Researcher: The target is a CBS-domain signal transduction protein from Pseudomonadota, or possibly one domain of it: MSKPAVSELILHRSPIVMRDTATVLEACKIMQKHRIGAIIVVDEEKRPVGIFTGRDAVNRVLAKGLDGRRTLLSAVMTAKPDCVSPDWVTLDALRQMSDCGYRHLPVVKDGKIVGLVSRGDFRLMDQVRLDEETGYWERI

The starting design is an 84-residue minibinder: MSEEEEEERLSEFLREALELFFQETTNPRLRRLLKRLMSRGLSSQEIFQILDDFFDDDDDDDDFYEEADEFIFSLMLYISKRRQ

How does it sit?

Modeller: Its third and fourth helices face the target. Binder F48, I72, F73, L75, M76 and L77 cover a largely nonpolar helical surface including target L25, C28, V58 and L62, while binder D52 and D56 form salt bridges with target R55. Every structure and binding outcome here is computed, with no measurement behind it.

Researcher: What does Q45F/M76I do in the first round?

Modeller: Predicted affinity is lower. Phenylalanine cannot keep Q45's hydrogen bond to the backbone of target A63, and I76 gains target A57 but loses V24 and V61. Either swap could be responsible, and the starting design remains the template.

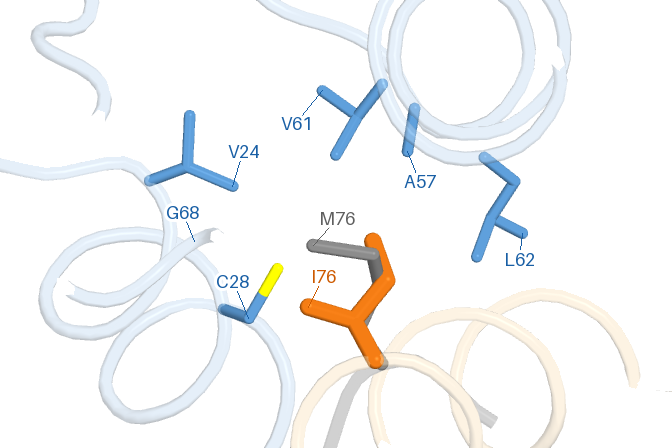
M76I beside target V24, C28 and L62, with the old side chain gray, the new one orange and the target blue. Each close-up shows one of several predicted models, with close polar atoms joined by dashes; the text counts only contacts that most of the models share.

Researcher: And D57E/L77I?

Modeller: This pair has higher predicted affinity and becomes the template. Loop position 57 makes no lasting contact with either residue, and I77 keeps target K29 while losing L25, so the contacts leave the gain unexplained.

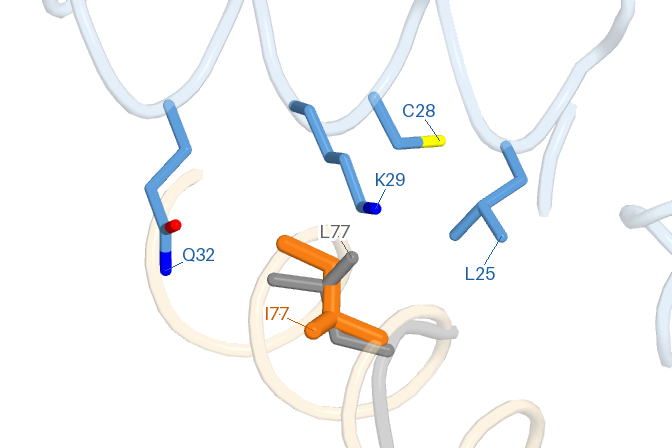
L77I with target L25, C28, K29 and Q32.

Researcher: What about F73R/Q84S?

Modeller: Predicted affinity is lower. F73's ring lies against target C28, M31, Q32, G37 and G54. Arginine keeps only M31 of these and adds a hydrogen bond to the backbone of target I36, probably poor compensation. The binder's last residue just grazes target R69 either way.

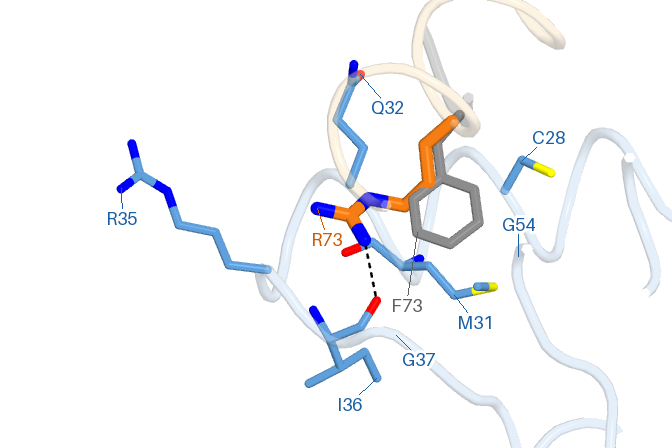
F73R among target C28, M31, I36 and G54.

Researcher: L51A/I77R?

Modeller: Much lower predicted affinity, with no reliable placement of the binder. Alanine shrinks a third-helix side chain near target V58, and arginine puts a positive charge where I77 meets target K29. Lost packing and repulsion are both plausible.

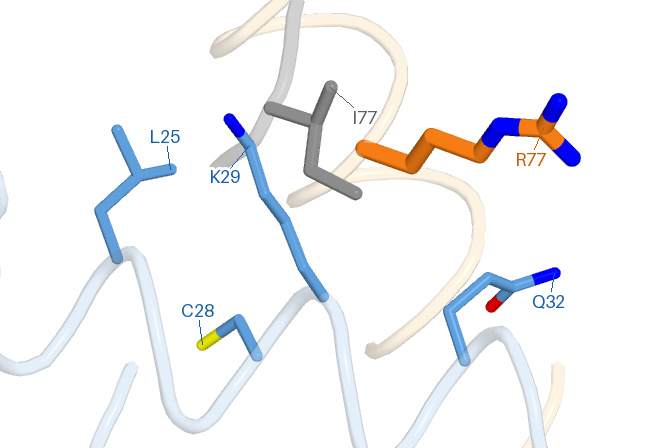
I77R with target L25 and K29.

Researcher: How does D62F/Q84D fare?

Modeller: Predicted affinity is about the same. At the start of the fourth helix, F62 gives up a salt bridge to target R103 but rests on R119, G120 and R123, perhaps an even trade. D84 still only brushes target R69.

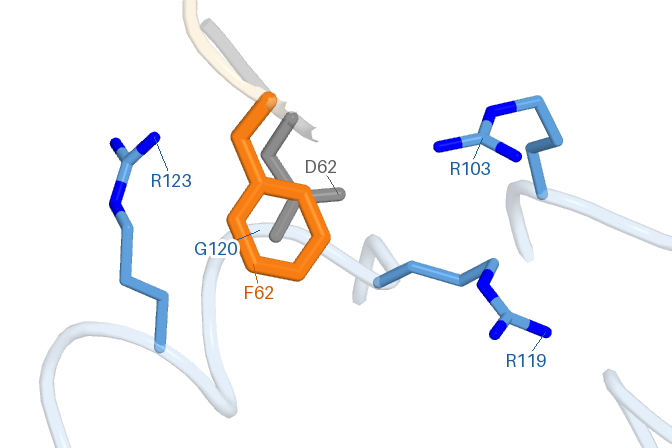
D62F near target R103, R119 and R123.

Researcher: And L14I/M76I?

Modeller: Predicted affinity is higher, making this the template. Position 14, in the first helix, stays off the interface, and I76 meets the same target residues as methionine does in the preceding template: V24, C28, A57, V61 and L62. Binder F55, F73 and I77 pick up target G54, T53 and L25 respectively, though F73 loses Q32. The fit may be closer, but neither swap is isolated, and M76I also appears in the first round's losing pair.

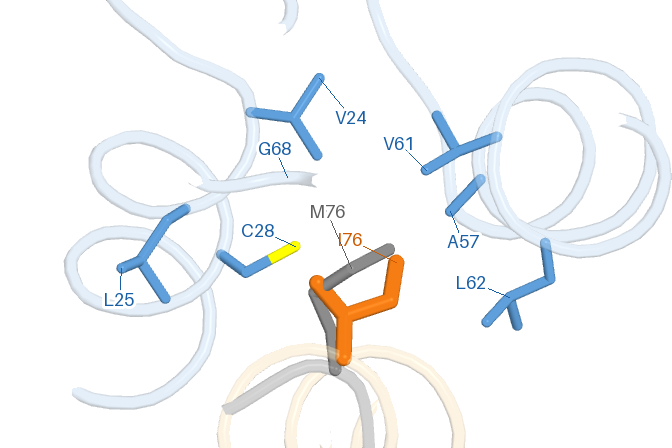
M76I among target V24, C28, A57, V61 and L62.

Researcher: What happens with F48Y/Y65E?

Modeller: Predicted affinity is lower, despite new polar contacts. Y48 keeps its packing and hydrogen-bonds to the backbone of target L62, while E65 replaces a ring resting on target R103 with a salt bridge. Those bonds may not repay the cost of shedding water.

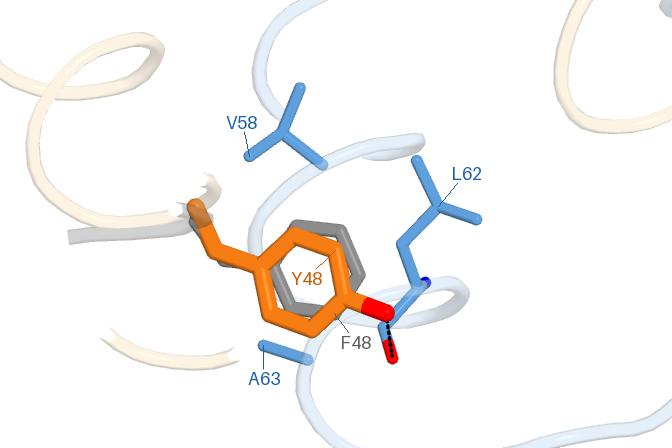
F48Y beside target V58, L62 and A63.

Researcher: Q45F/Y65W?

Modeller: Predicted affinity is essentially unchanged. W65 lies on target R103 as tyrosine does, and F45 loses hold of target A63. Binder D52 drops its salt bridge to target R55, while binder F55 gains a backbone hydrogen bond there, possibly offsetting the losses.

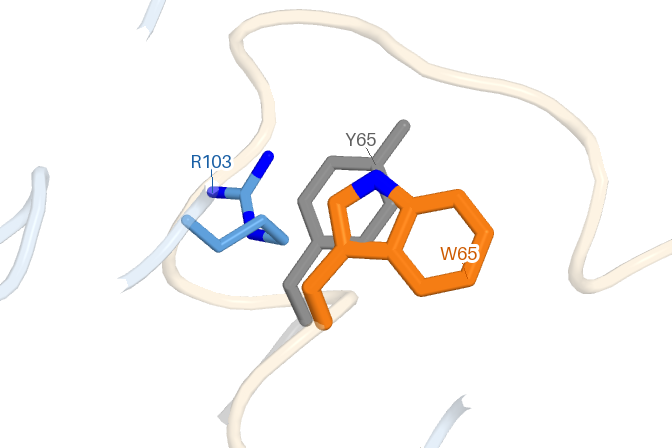
Y65W against target R103.

Researcher: And Q45F/I72A?

Modeller: Here predicted affinity is far lower. F45 again loses target A63, and A72 is too short to press on target V58 as isoleucine does. Since Q45F is tolerated alongside Y65W, a gap at 72 is the likelier cause.

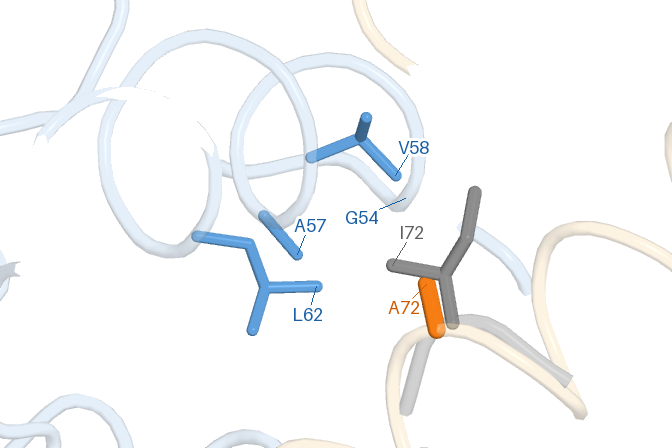
I72A near target G54, A57, V58 and L62.

Researcher: What about L51R/S74A?

Modeller: Predicted affinity ends up much lower. R51 leaves target V58 for N59, and A74 lacks serine's hydroxyl for bonding to target Q32. Binder Q45, F48 and D52 also lose contacts, suggesting that the third helix shifts.

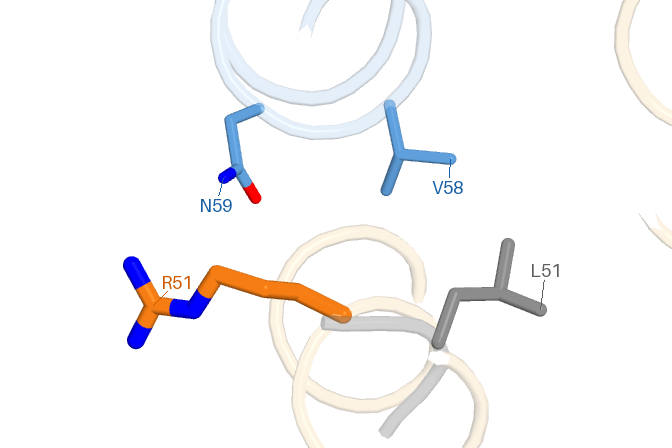
L51R with target V58 and N59.

Researcher: D52E/Y65W?

Modeller: Predicted affinity holds about level. The longer E52 rests on target V58, N59 and A63, giving up the salt bridge to R55 and hydrogen bond to N59. Binder D56 loses its bridge too, while W65 stays on target R103. Extra packing may compensate.

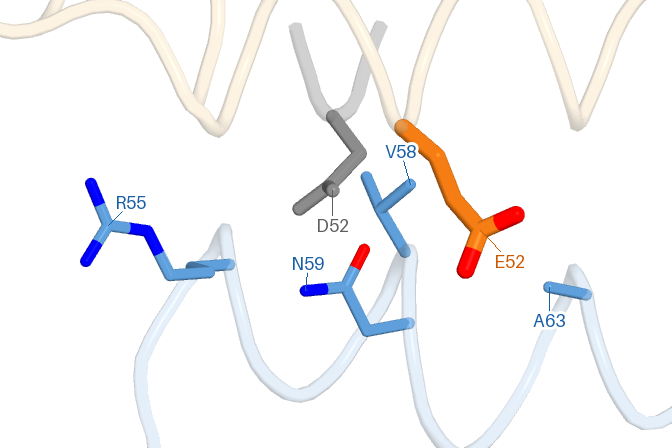
D52E beside target R55, V58, N59 and A63.

Researcher: And I76P/I79V?

Modeller: Predicted affinity is far lower, and no trustworthy pose emerges. Proline cannot donate a backbone hydrogen bond, so it probably distorts the fourth helix where I76 fills the pocket by target V24 and C28. Valine shortens a residue that only skims target L62.

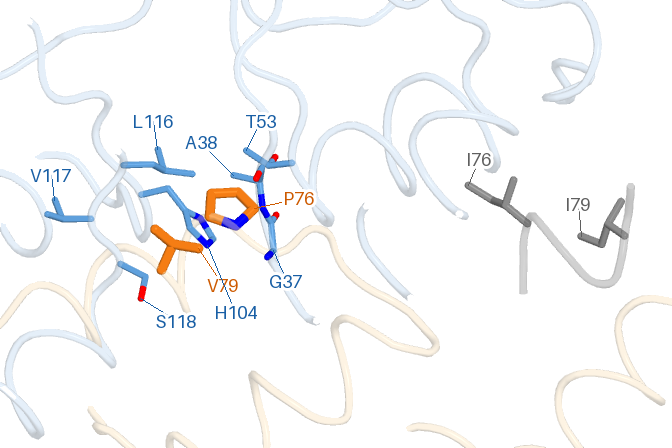
I76P/I79V laid onto the earlier design's pose, with target G37, T53 and H104.

Researcher: What does D59K/D60A do?

Modeller: It gives lower predicted affinity. In the binder's loop, D59 lies near target R103 and R119, and D60 makes a backbone hydrogen bond to target R123. Neither replacement keeps contact, and losing negative charge near arginines may be the cost.

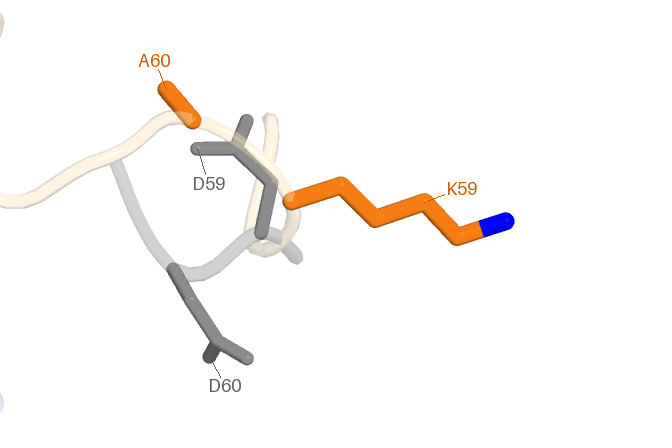
D59K/D60A with the old binder laid onto the new pose and no target residue close enough to draw.

Researcher: D59Y/Q84A?

Modeller: Again predicted affinity is lower. Y59 has no stable contact, and A84 barely reaches target R69, which glutamine leans on in this template. Lost loop charge could contribute here too.

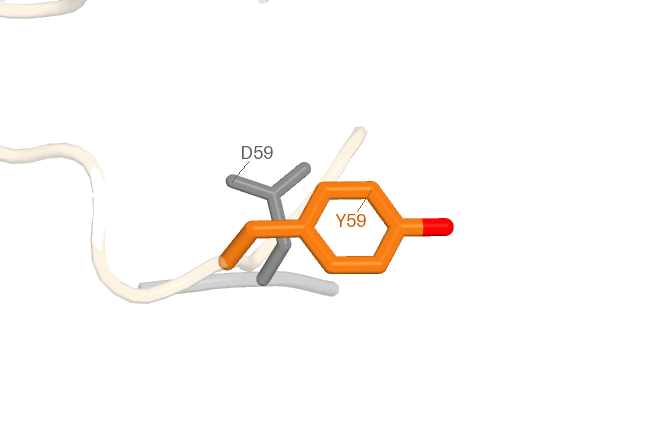
D59Y, with no target residue near enough to show.

Researcher: How about Y65P/E70Y?

Modeller: Predicted affinity is lower for this pair. P65 still touches target R103, and Y70 settles on target Q32 and R35, where glutamate hardly reaches R35. The contacts show little harm, but proline may strain the early fourth helix.

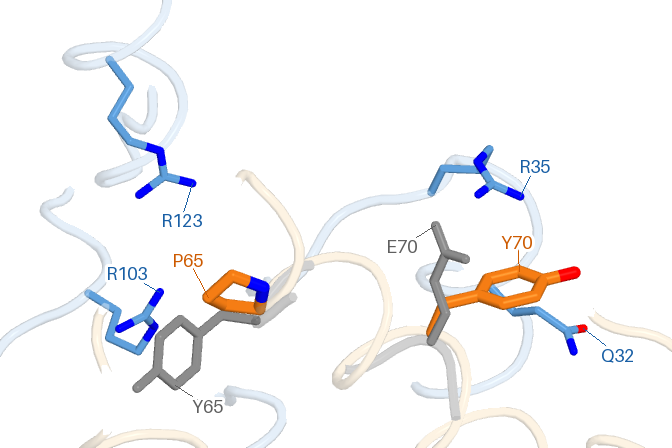
Y65P/E70Y with target Q32, R35 and R103.

Researcher: And D60F/I76E?

Modeller: Much lower predicted affinity. E76 hydrogen-bonds to the backbone of target G68 but loses A57, V61 and L62, and a charge probably suits this greasy pocket badly. F60 trades a backbone bond to target R123 for packing on S98 and R119.

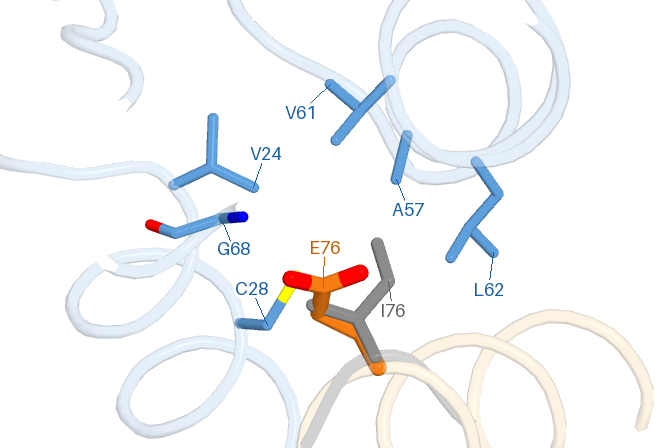
I76E among target V24, C28, L62 and G68.

Researcher: Q45Y/F48E?

Modeller: Predicted affinity is far lower. Y45 lets go of target A63, and E48 keeps A63 but loses L62. Replacing that ring with a charge seems the larger insult, since an aromatic residue at 45 is tolerated in one earlier round.

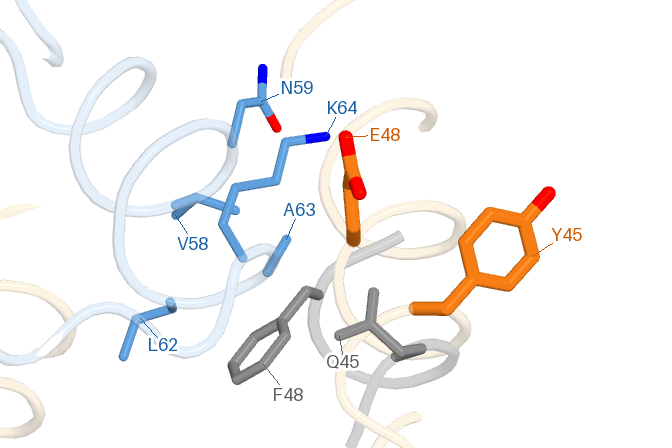
Q45Y/F48E near target L62, A63 and K64.

Researcher: What about D61L/D62H?

Modeller: There is no real change in predicted affinity. L61 grazes target L124, and H62 keeps a hydrogen bond to target R103 in place of salt bridges to R103 and R123. Binder F64 gains target I36 and S118, which may balance that.

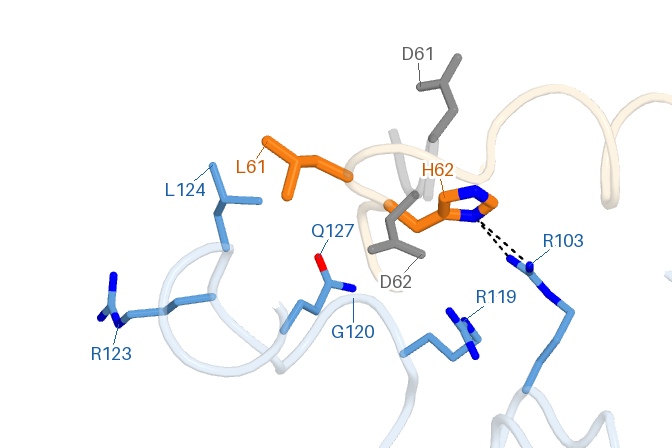
D61L/D62H beside target R103, R123 and L124.

Researcher: And D59S/L75Q?

Modeller: Predicted affinity comes out much lower. S59 gains a backbone hydrogen bond to target R103, and Q75 still meets target L62, but binder S74 loses its bond to target Q32. A polar amide against leucine and the missing loop charge could both contribute.

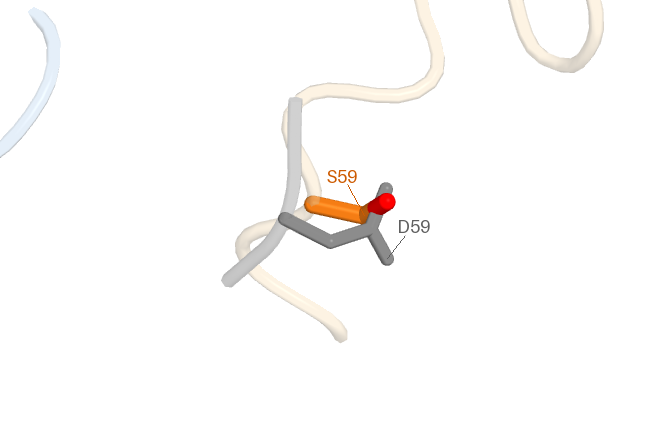
D59S, with no target residue within drawing range.

Researcher: Which design is best overall?

Modeller: The template carrying L14I/D57E/M76I/L77I, with a confidently modelled interface and much higher predicted affinity than the start: MSEEEEEERLSEFIREALELFFQETTNPRLRRLLKRLMSRGLSSQEIFQILDDFFDEDDDDDDFYEEADEFIFSLIIYISKRRQ

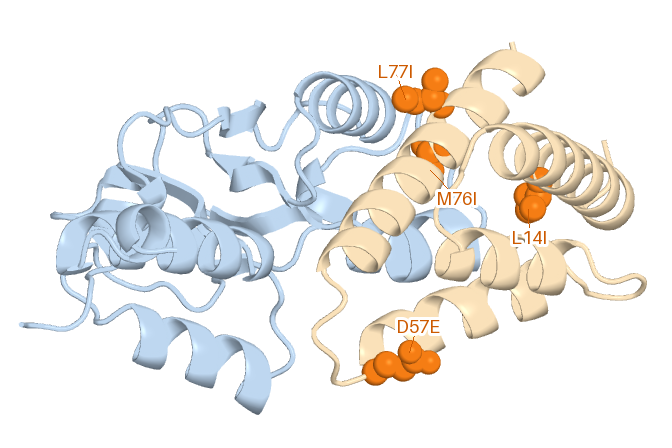
The final complex, with the target pale blue, the binder pale orange and changed side chains as orange spheres.

Researcher: So what does this target want?

Modeller: The predictions favor a nonpolar core on the binder: F48 and L75 against target L62, L51 and I72 against target V58, F73 between target M31 and G54, and isoleucines at 76 and 77 around target C28. They also favor keeping the acidic D59 and D60 near the target's arginines, and an aromatic residue at 65 against target R103. Binder 45, 52, 61 and 62 appear more forgiving, even when polar bonds are lost.

The swaps to avoid are those that put charged or polar groups in the core, shrink its side chains or add proline to the fourth helix. Because all swaps come in pairs, these preferences remain inferences.